# Nanobody design against a Bacteroidales FabA-like domain

The target is a FabA-like domain protein from Bacteroidales, and the sequence used may cover only one domain of it. The site is a stretch of strands and adjoining loops, with small hydrophobic side chains set among charged ones. The binder is a 117-residue nanobody (VHH). All structures and effects here come from scoring predicted complexes, and none has been confirmed by experiment.

Target sequence: MWLKDKYYKVLARHVSEGCTVFRIALLPDCEVYRGHFPGKPVCPGAFNIQMVKECAMEVSGKALCIRTIKQCRLTAVVSPCTCAELDVAVSLSPVEDGLEVRARVADGEQVYMEYKGLMTVV

Starting nanobody: QVQLVESGGGLVQPGGSLRLSCAASRSIANFYMVGWYRQAPGKERESVASHYITGRIKYADSVKGRFTISRDNAKNTVYLQMNSLKPEDTAVYYCTTQLNAFADYSWGQGTQVTVSS

Numbering runs sequentially along each chain and follows no antibody scheme. Target residues are labelled as such; all others belong to the binder.

At the start, CDR1 reaches target Glu17 and Val21. CDR2 spans target His14, Arg23, Asp107 and Gly108, while CDR3 lies against target Glu17, Cys19 and the strands carrying target Ala89 and Arg104. Framework residues Tyr37 and Ser47 hydrogen-bond to target Glu109. Each step is compared with the baseline, the best design so far.

## Contacts around target Val21 and Glu17

Step 1 is Y32L/S50L/K58R. Tyr32 packs against target Val21, Ser50 grazes target Glu109, and Lys58 forms a salt bridge with target Asp107. The variant ranks level with the baseline and is not kept. Leu50 gains packing on target Glu109, but Leu32 and Arg58 make only glancing contact, so gains and losses may cancel.

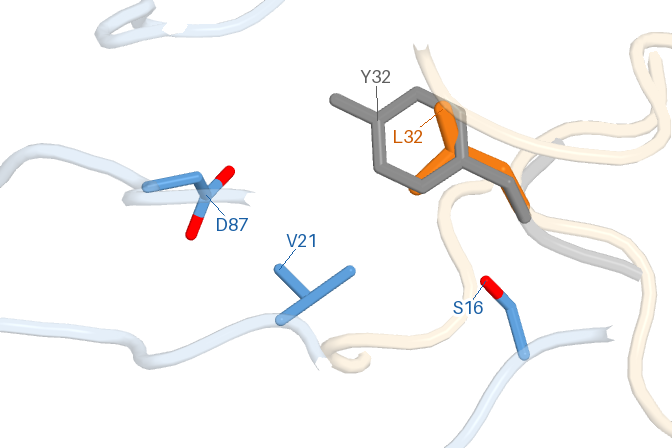
Y32L near target Ser16, Val21 and Asp87, with the old side chain gray, the new one orange and target residues blue. Throughout, dashed lines are the polar contacts of just the one model drawn; the description keeps to bonds found in a majority of the models.

Step 2, L99V/Y105P, alters CDR3, where Leu99 rests on target Glu17 and Tyr105 has no steady partner. The pair is predicted to improve binding and becomes the baseline. Val99 still rests on target Glu17 and Pro105 makes no steady contact, so the contacts do not explain the gain. These more constrained residues might help shape the loop.

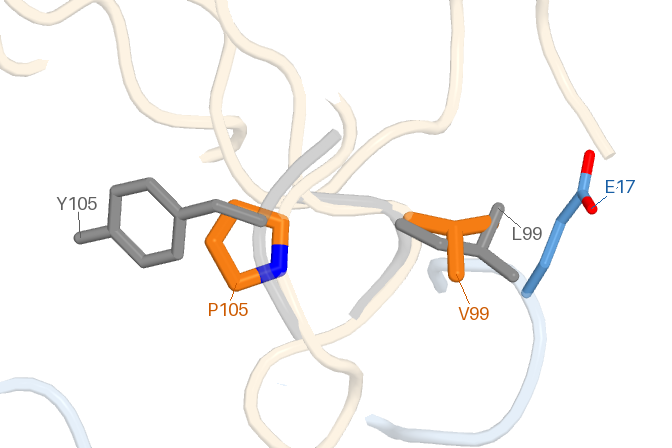
L99V/Y105P with target Glu17.

Step 3 makes the single replacement Y32S, removing the ring that lies on target Val21. It is predicted to be tolerated, with no gain, and the baseline stands. Ser32 only brushes target Ser16, while Thr54 picks up hydrogen bonds with target Arg23 and Asp87, which may compensate for the lost packing.

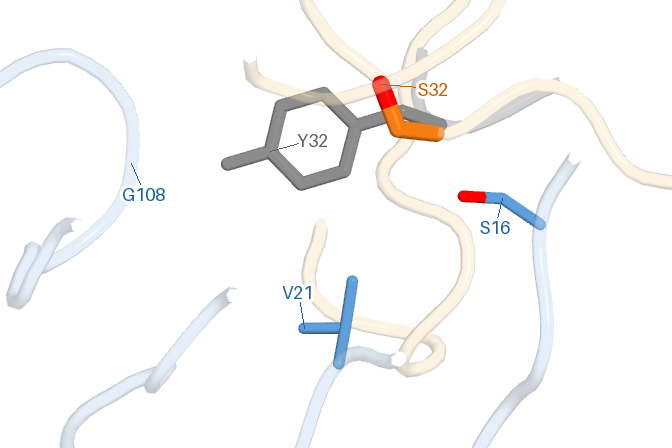
Y32S with target Ser16, Val21 and Gly108.

## Aromatic side chains across the interface

Step 4 is Y32M/Y52I. Tyr32 contacts target Val21, and Tyr52 in CDR2 lies on target Gly108 and hydrogen-bonds to the backbone of target Glu109. This design is inferior by the score and is dropped. Met32 preserves the packing, whereas Ile52 hardly reaches target Asp87 and Gly108. A branched side chain that takes up room without making useful contact may be the problem, though neither replacement is isolated.

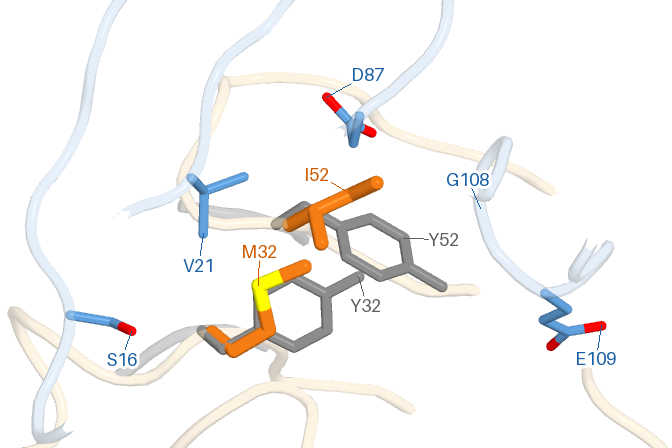
Y32M/Y52I with target Ser16, Val21, Asp87, Gly108 and Glu109.

In step 5, Y32V/F102L replaces the tyrosine on target Val21 and the CDR3 phenylalanine that covers target Cys19, Ala89, Val90, Ser91, Arg102, Ala103 and Arg104. By the model, the variant is far less likely to bind, and it is discarded. No reliable pose emerges. Since position 32 has accepted serine, the likelier cause is Leu102, which may be unable to cover the patch as a flat ring does.

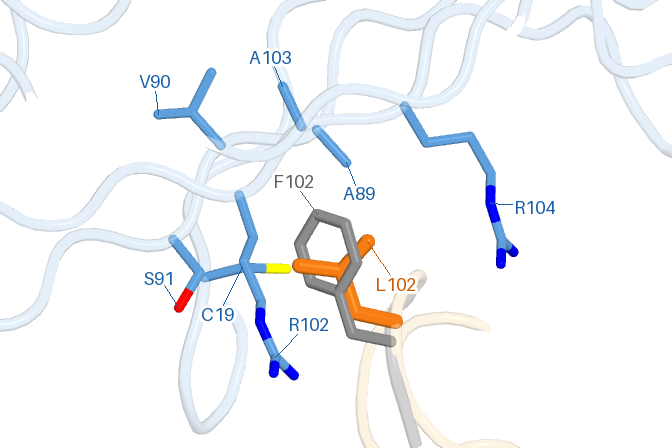
F102L with target Cys19, Ala89 to Ser91 and Arg102 to Arg104.

## The target loop at Glu17 and the strands beside it

Step 6 combines N30W/Y52Q/V99H. Asn30 skims target Val15 to Glu17, Tyr52 engages target Gly108 and Glu109, and Val99 sits on target Glu17. The combination ranks lower and is not kept. Trp30 and His99 both form backbone hydrogen bonds with target Glu17, but Gln52 only grazes target Asp87. The new bonds do not appear to make up for the other changes.

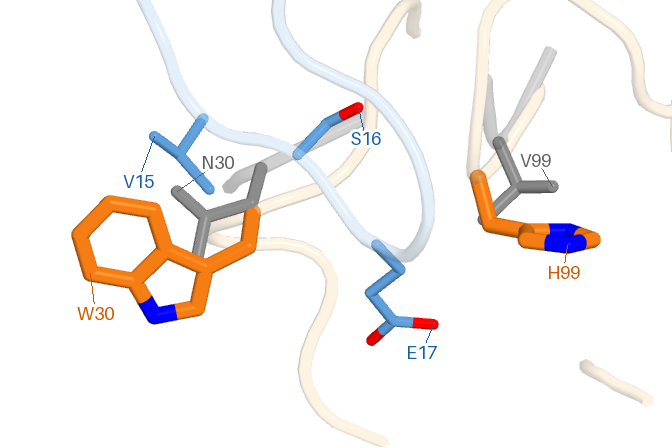
V99H and N30W with target Val15, Ser16 and Glu17.

Step 7 is F31K/T54L, at a phenylalanine that lightly touches target Glu17 and a threonine packed on target His14. It is predicted to impair binding, leaving the baseline unchanged. Lys31 pairs with target Glu17, and Leu54 spreads over target Ala12 to His14, Val21 and Arg23. However, Arg26 loses its own salt bridge to target Glu17, and Ile53 loses its backbone hydrogen bond to target His14 and its packing on target Ser16. The new contacts seem to displace existing ones.

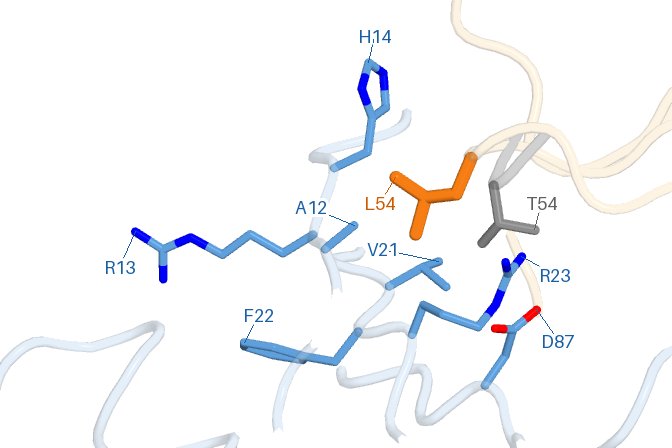
T54L with target Ala12 to His14, Val21 to Arg23 and Asp87.

Step 8, N30S/F31R/Y52P, changes two residues loosely touching the target Glu17 loop, plus the tyrosine on target Gly108. The result is inferior by the score and is set aside. Ser30 makes a backbone hydrogen bond to target Ser16, Arg31 grazes that residue, and Pro52 has no steady contact. Arg26 and Ile53 lose the same contacts as in step 7. A positive charge at position 31 may disturb this edge, although proline could also distort CDR2.

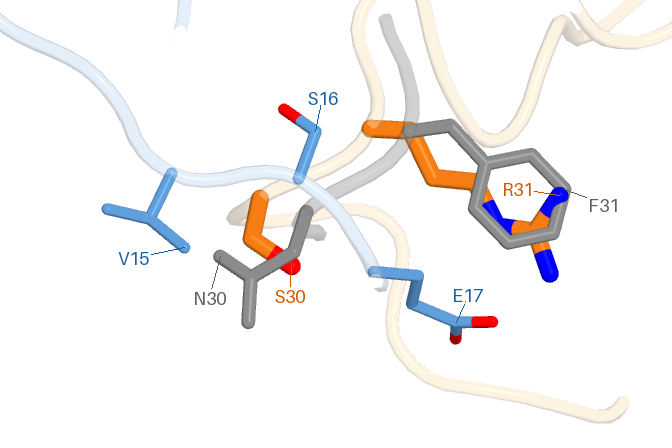
N30S and F31R with target Val15, Ser16 and Glu17.

Step 9 is N100T alone. Asn100 hydrogen-bonds to the backbone of target Glu17 and packs along target Glu17, Gly18 and Cys19. The replacement is predicted to be damaging and is not adopted. Thr100 retains only the packing on target Gly18, and new backbone bonds from Asn30 and Val99 do not offset the loss. Asparagine's amide probably has the reach to bond with this loop that threonine's hydroxyl lacks.

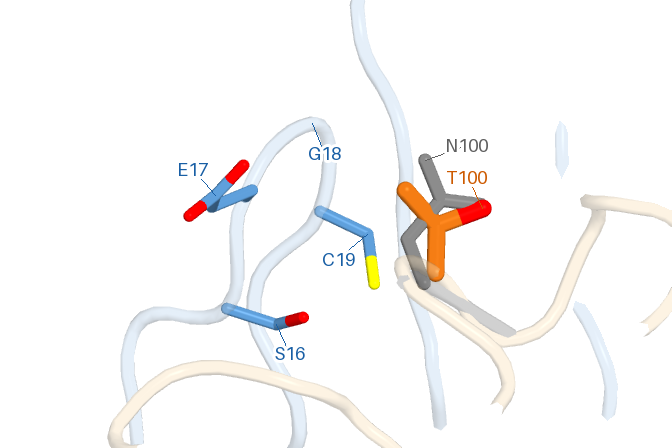
N100T with target Ser16, Glu17, Gly18 and Cys19.

In step 10, V99I lengthens the side chain resting on target Glu17. The ranking is essentially unchanged, so Val99 stays. Ile99 packs on the same residue, suggesting that the extra carbon finds little more to cover.

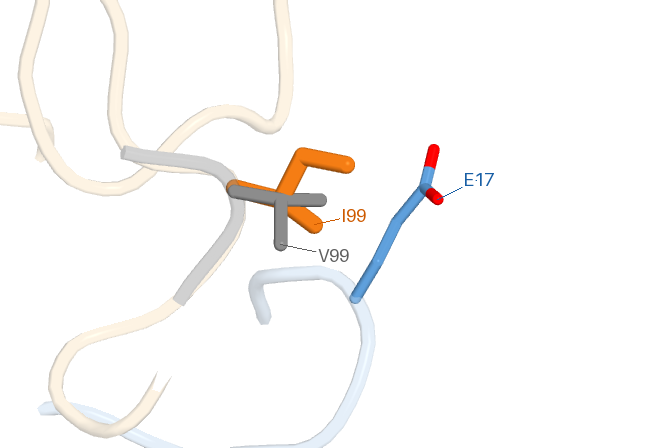
V99I with target Glu17.

## The periphery and the centre of the site

Step 11, M33L/P105L, involves two residues without steady target contacts. The model finds it about as likely to bind as the baseline, which is retained. Neither leucine gains a steady partner. Tyr52 loses its hydrogen bond to target Glu109 and Lys58 its salt bridge to target Asp107, apparently at little cost.

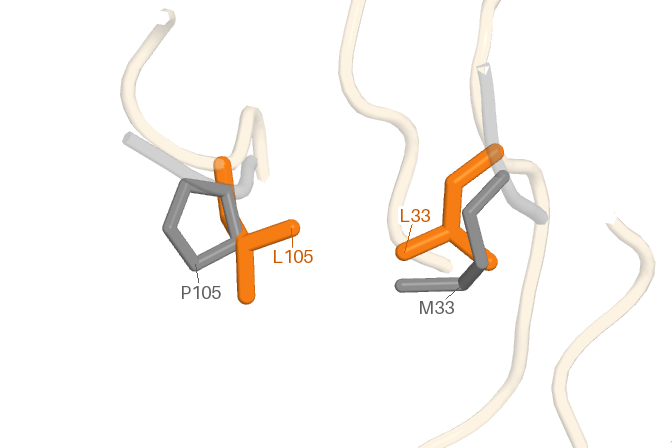
M33L/P105L, with no target residue close enough to be drawn.

Step 12 is F31H/I53H/F102Q. Phe31 brushes target Glu17, Ile53 packs on target His14, Ser16 and Val21, and Phe102 covers the patch around target Ala89. The variant ranks far lower and is discarded. The model cannot place it with confidence. As in step 5, Phe102 is missing, which points to a need for its hydrophobic ring, but the histidines may contribute too.

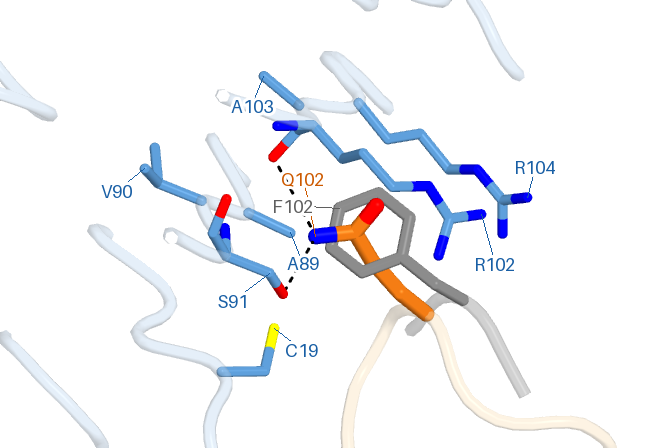
F102Q with target Cys19, Ala89 to Ser91 and Arg102 to Arg104.

## CDR1 and CDR2 along the charged edges

Step 13, Y52G, removes the side chain that lies on target Gly108 and bonds to the backbone of target Glu109. It is predicted to be advantageous and is carried into the baseline. Gly52 has no steady contact, but Met33 now packs on both target residues and Tyr37 on target Glu109. Glycine probably leaves room for these neighbours to close in, as isoleucine, glutamine and proline may not. Losing the tyrosine's contacts therefore cannot by itself explain steps 4, 6 and 8.

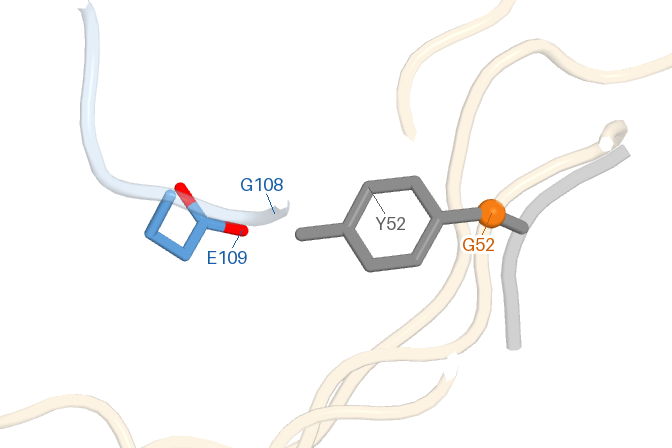
Y52G with target Gly108 and Glu109.

Step 14 is N30D, at a residue that skims target Val15, Ser16 and Glu17. It is predicted to leave binding about the same and is not kept. Asp30 makes the same light contacts, perhaps too loose for its charge to matter.

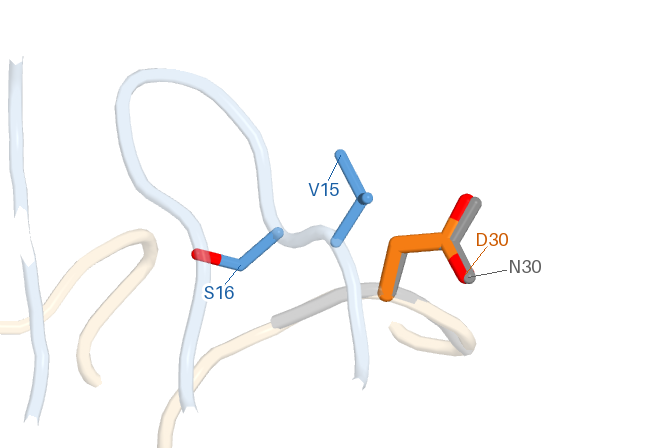
N30D with target Val15 and Ser16.

Step 15 is N30G/R56T. Asn30 lies loosely against the target Glu17 loop. Arg56 forms a salt bridge with target Asp107 but also packs against the like-charged target Arg23. The pair is neither superior nor inferior by the score, and the baseline holds. Gly30 makes backbone hydrogen bonds with target Ser16 and Glu17, and Thr56 hydrogen-bonds to target Arg23. These gains and the relief of repulsion may balance the lost salt bridge.

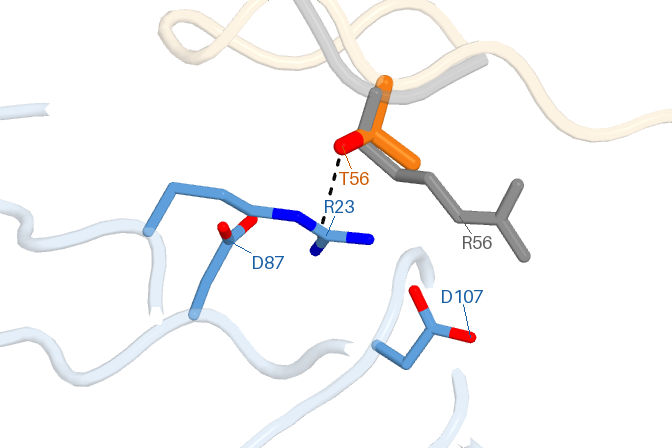
R56T with target Arg23, Asp87 and Asp107.

Step 16 brings together G52Y/R56P/P105K. Gly52 and Pro105 have no steady contacts, and Arg56 sits between target Arg23 and Asp107. The design ranks higher and becomes the baseline. Tyr52 returns to target Gly108 and bonds to both the backbone and side chain of target Glu109, while Met33 and Tyr37 lose their packing there. Pro56 packs on target Arg23 without a competing charge, Lys105 forms a salt bridge with target Glu109, and Tyr32 gains a hydrogen bond to target Asp87. Better charge matching is a plausible reason, but no single replacement can take the credit.

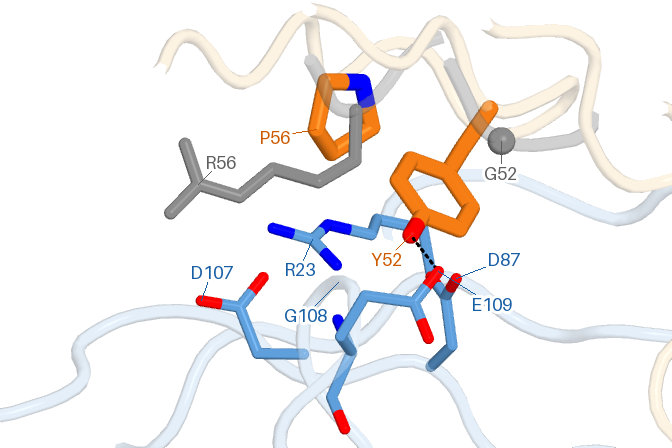
R56P and G52Y with target Arg23, Asp87, Asp107, Gly108 and Glu109.

Step 17 is Y32H/T54G. Both original residues now pack on target Val21 and hydrogen-bond to target Asp87, and Thr54 also touches target His14 and Arg23. The change is predicted to impair binding severely and is dropped. His32 only grazes target Ser16 and Val21, and Gly54 barely reaches target His14. Tyr32 was dispensable in step 3, where Thr54 took up new bonds, so replacing both may leave nothing to hold this region.

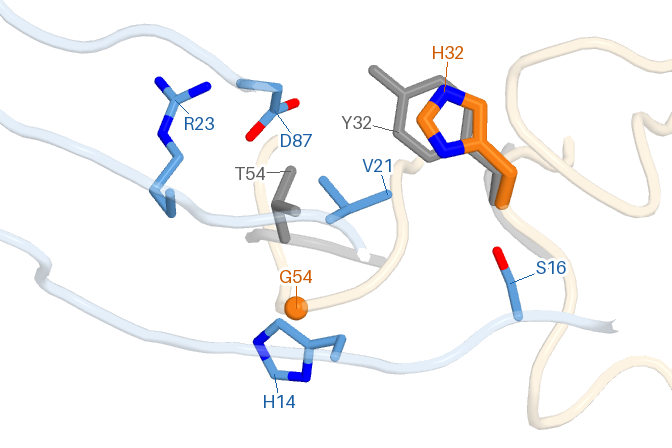
T54G and Y32H with target His14, Ser16, Val21, Arg23 and Asp87.

Step 18 is Y52R/K58H. Tyr52 engages target Gly108 and Glu109, while Lys58 pairs with target Asp107 and touches target Gly108. The variant is less likely to bind, by the model, and is not kept. Arg52 keeps the packing and forms a salt bridge with target Glu109, but His58 has no steady contact and Pro56 leaves target Arg23. The shorter, mostly neutral histidine may loosen CDR2, or arginine may fit less well than tyrosine.

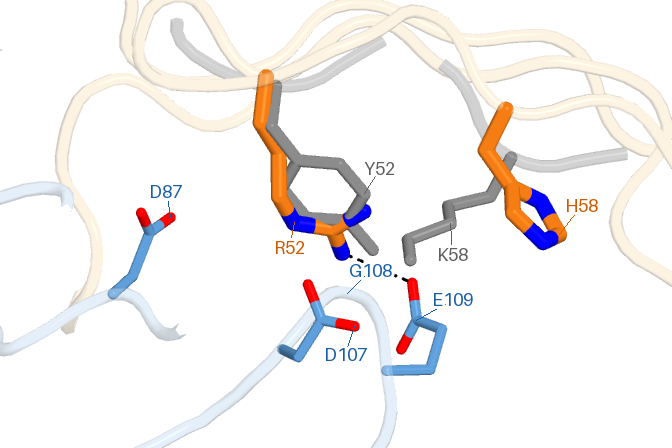
Y52R/K58H with target Asp87, Asp107, Gly108 and Glu109.

## The resulting interface

The best design is the baseline from step 16, which differs from the start by R56P/L99V/Y105K. It ranks far higher than the starting nanobody, and its interface is predicted with confidence.

Final nanobody: QVQLVESGGGLVQPGGSLRLSCAASRSIANFYMVGWYRQAPGKERESVASHYITGPIKYADSVKGRFTISRDNAKNTVYLQMNSLKPEDTAVYYCTTQVNAFADKSWGQGTQVTVSS

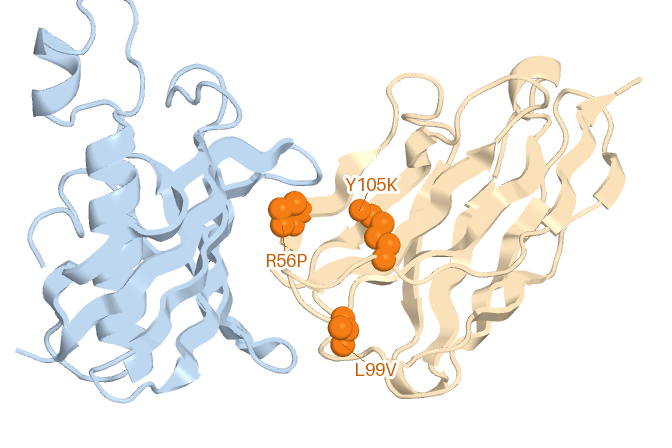
The whole final complex, with the target pale blue, the binder pale orange and side chains that differ from the start as orange spheres.

The predictions favor a CDR3 with Phe102 over the patch around target Cys19, Ala89 and Arg104, and Asn100 bonded to the backbone of target Glu17. Both variants lacking Phe102 lose a reliable pose, although each carries other replacements. Valine or isoleucine suits position 99.

Beside target Val21 and Asp87, the model favors Tyr32 and Thr54, which combine packing with hydroxyl hydrogen bonds. Position 52 does well either as tyrosine reaching target Glu109 or as glycine making room for its neighbours. The best design also places Arg26, Lys58 and Lys105 opposite target Glu17, Asp107 and Glu109, respectively, and an uncharged Pro56 against target Arg23.

The predictions argue against replacing Phe102, shortening Asn100 to threonine, or giving up Tyr32 and Thr54 together. On weaker evidence from combined replacements, they also disfavor a positive charge at position 31 and isoleucine, glutamine, proline or arginine at position 52.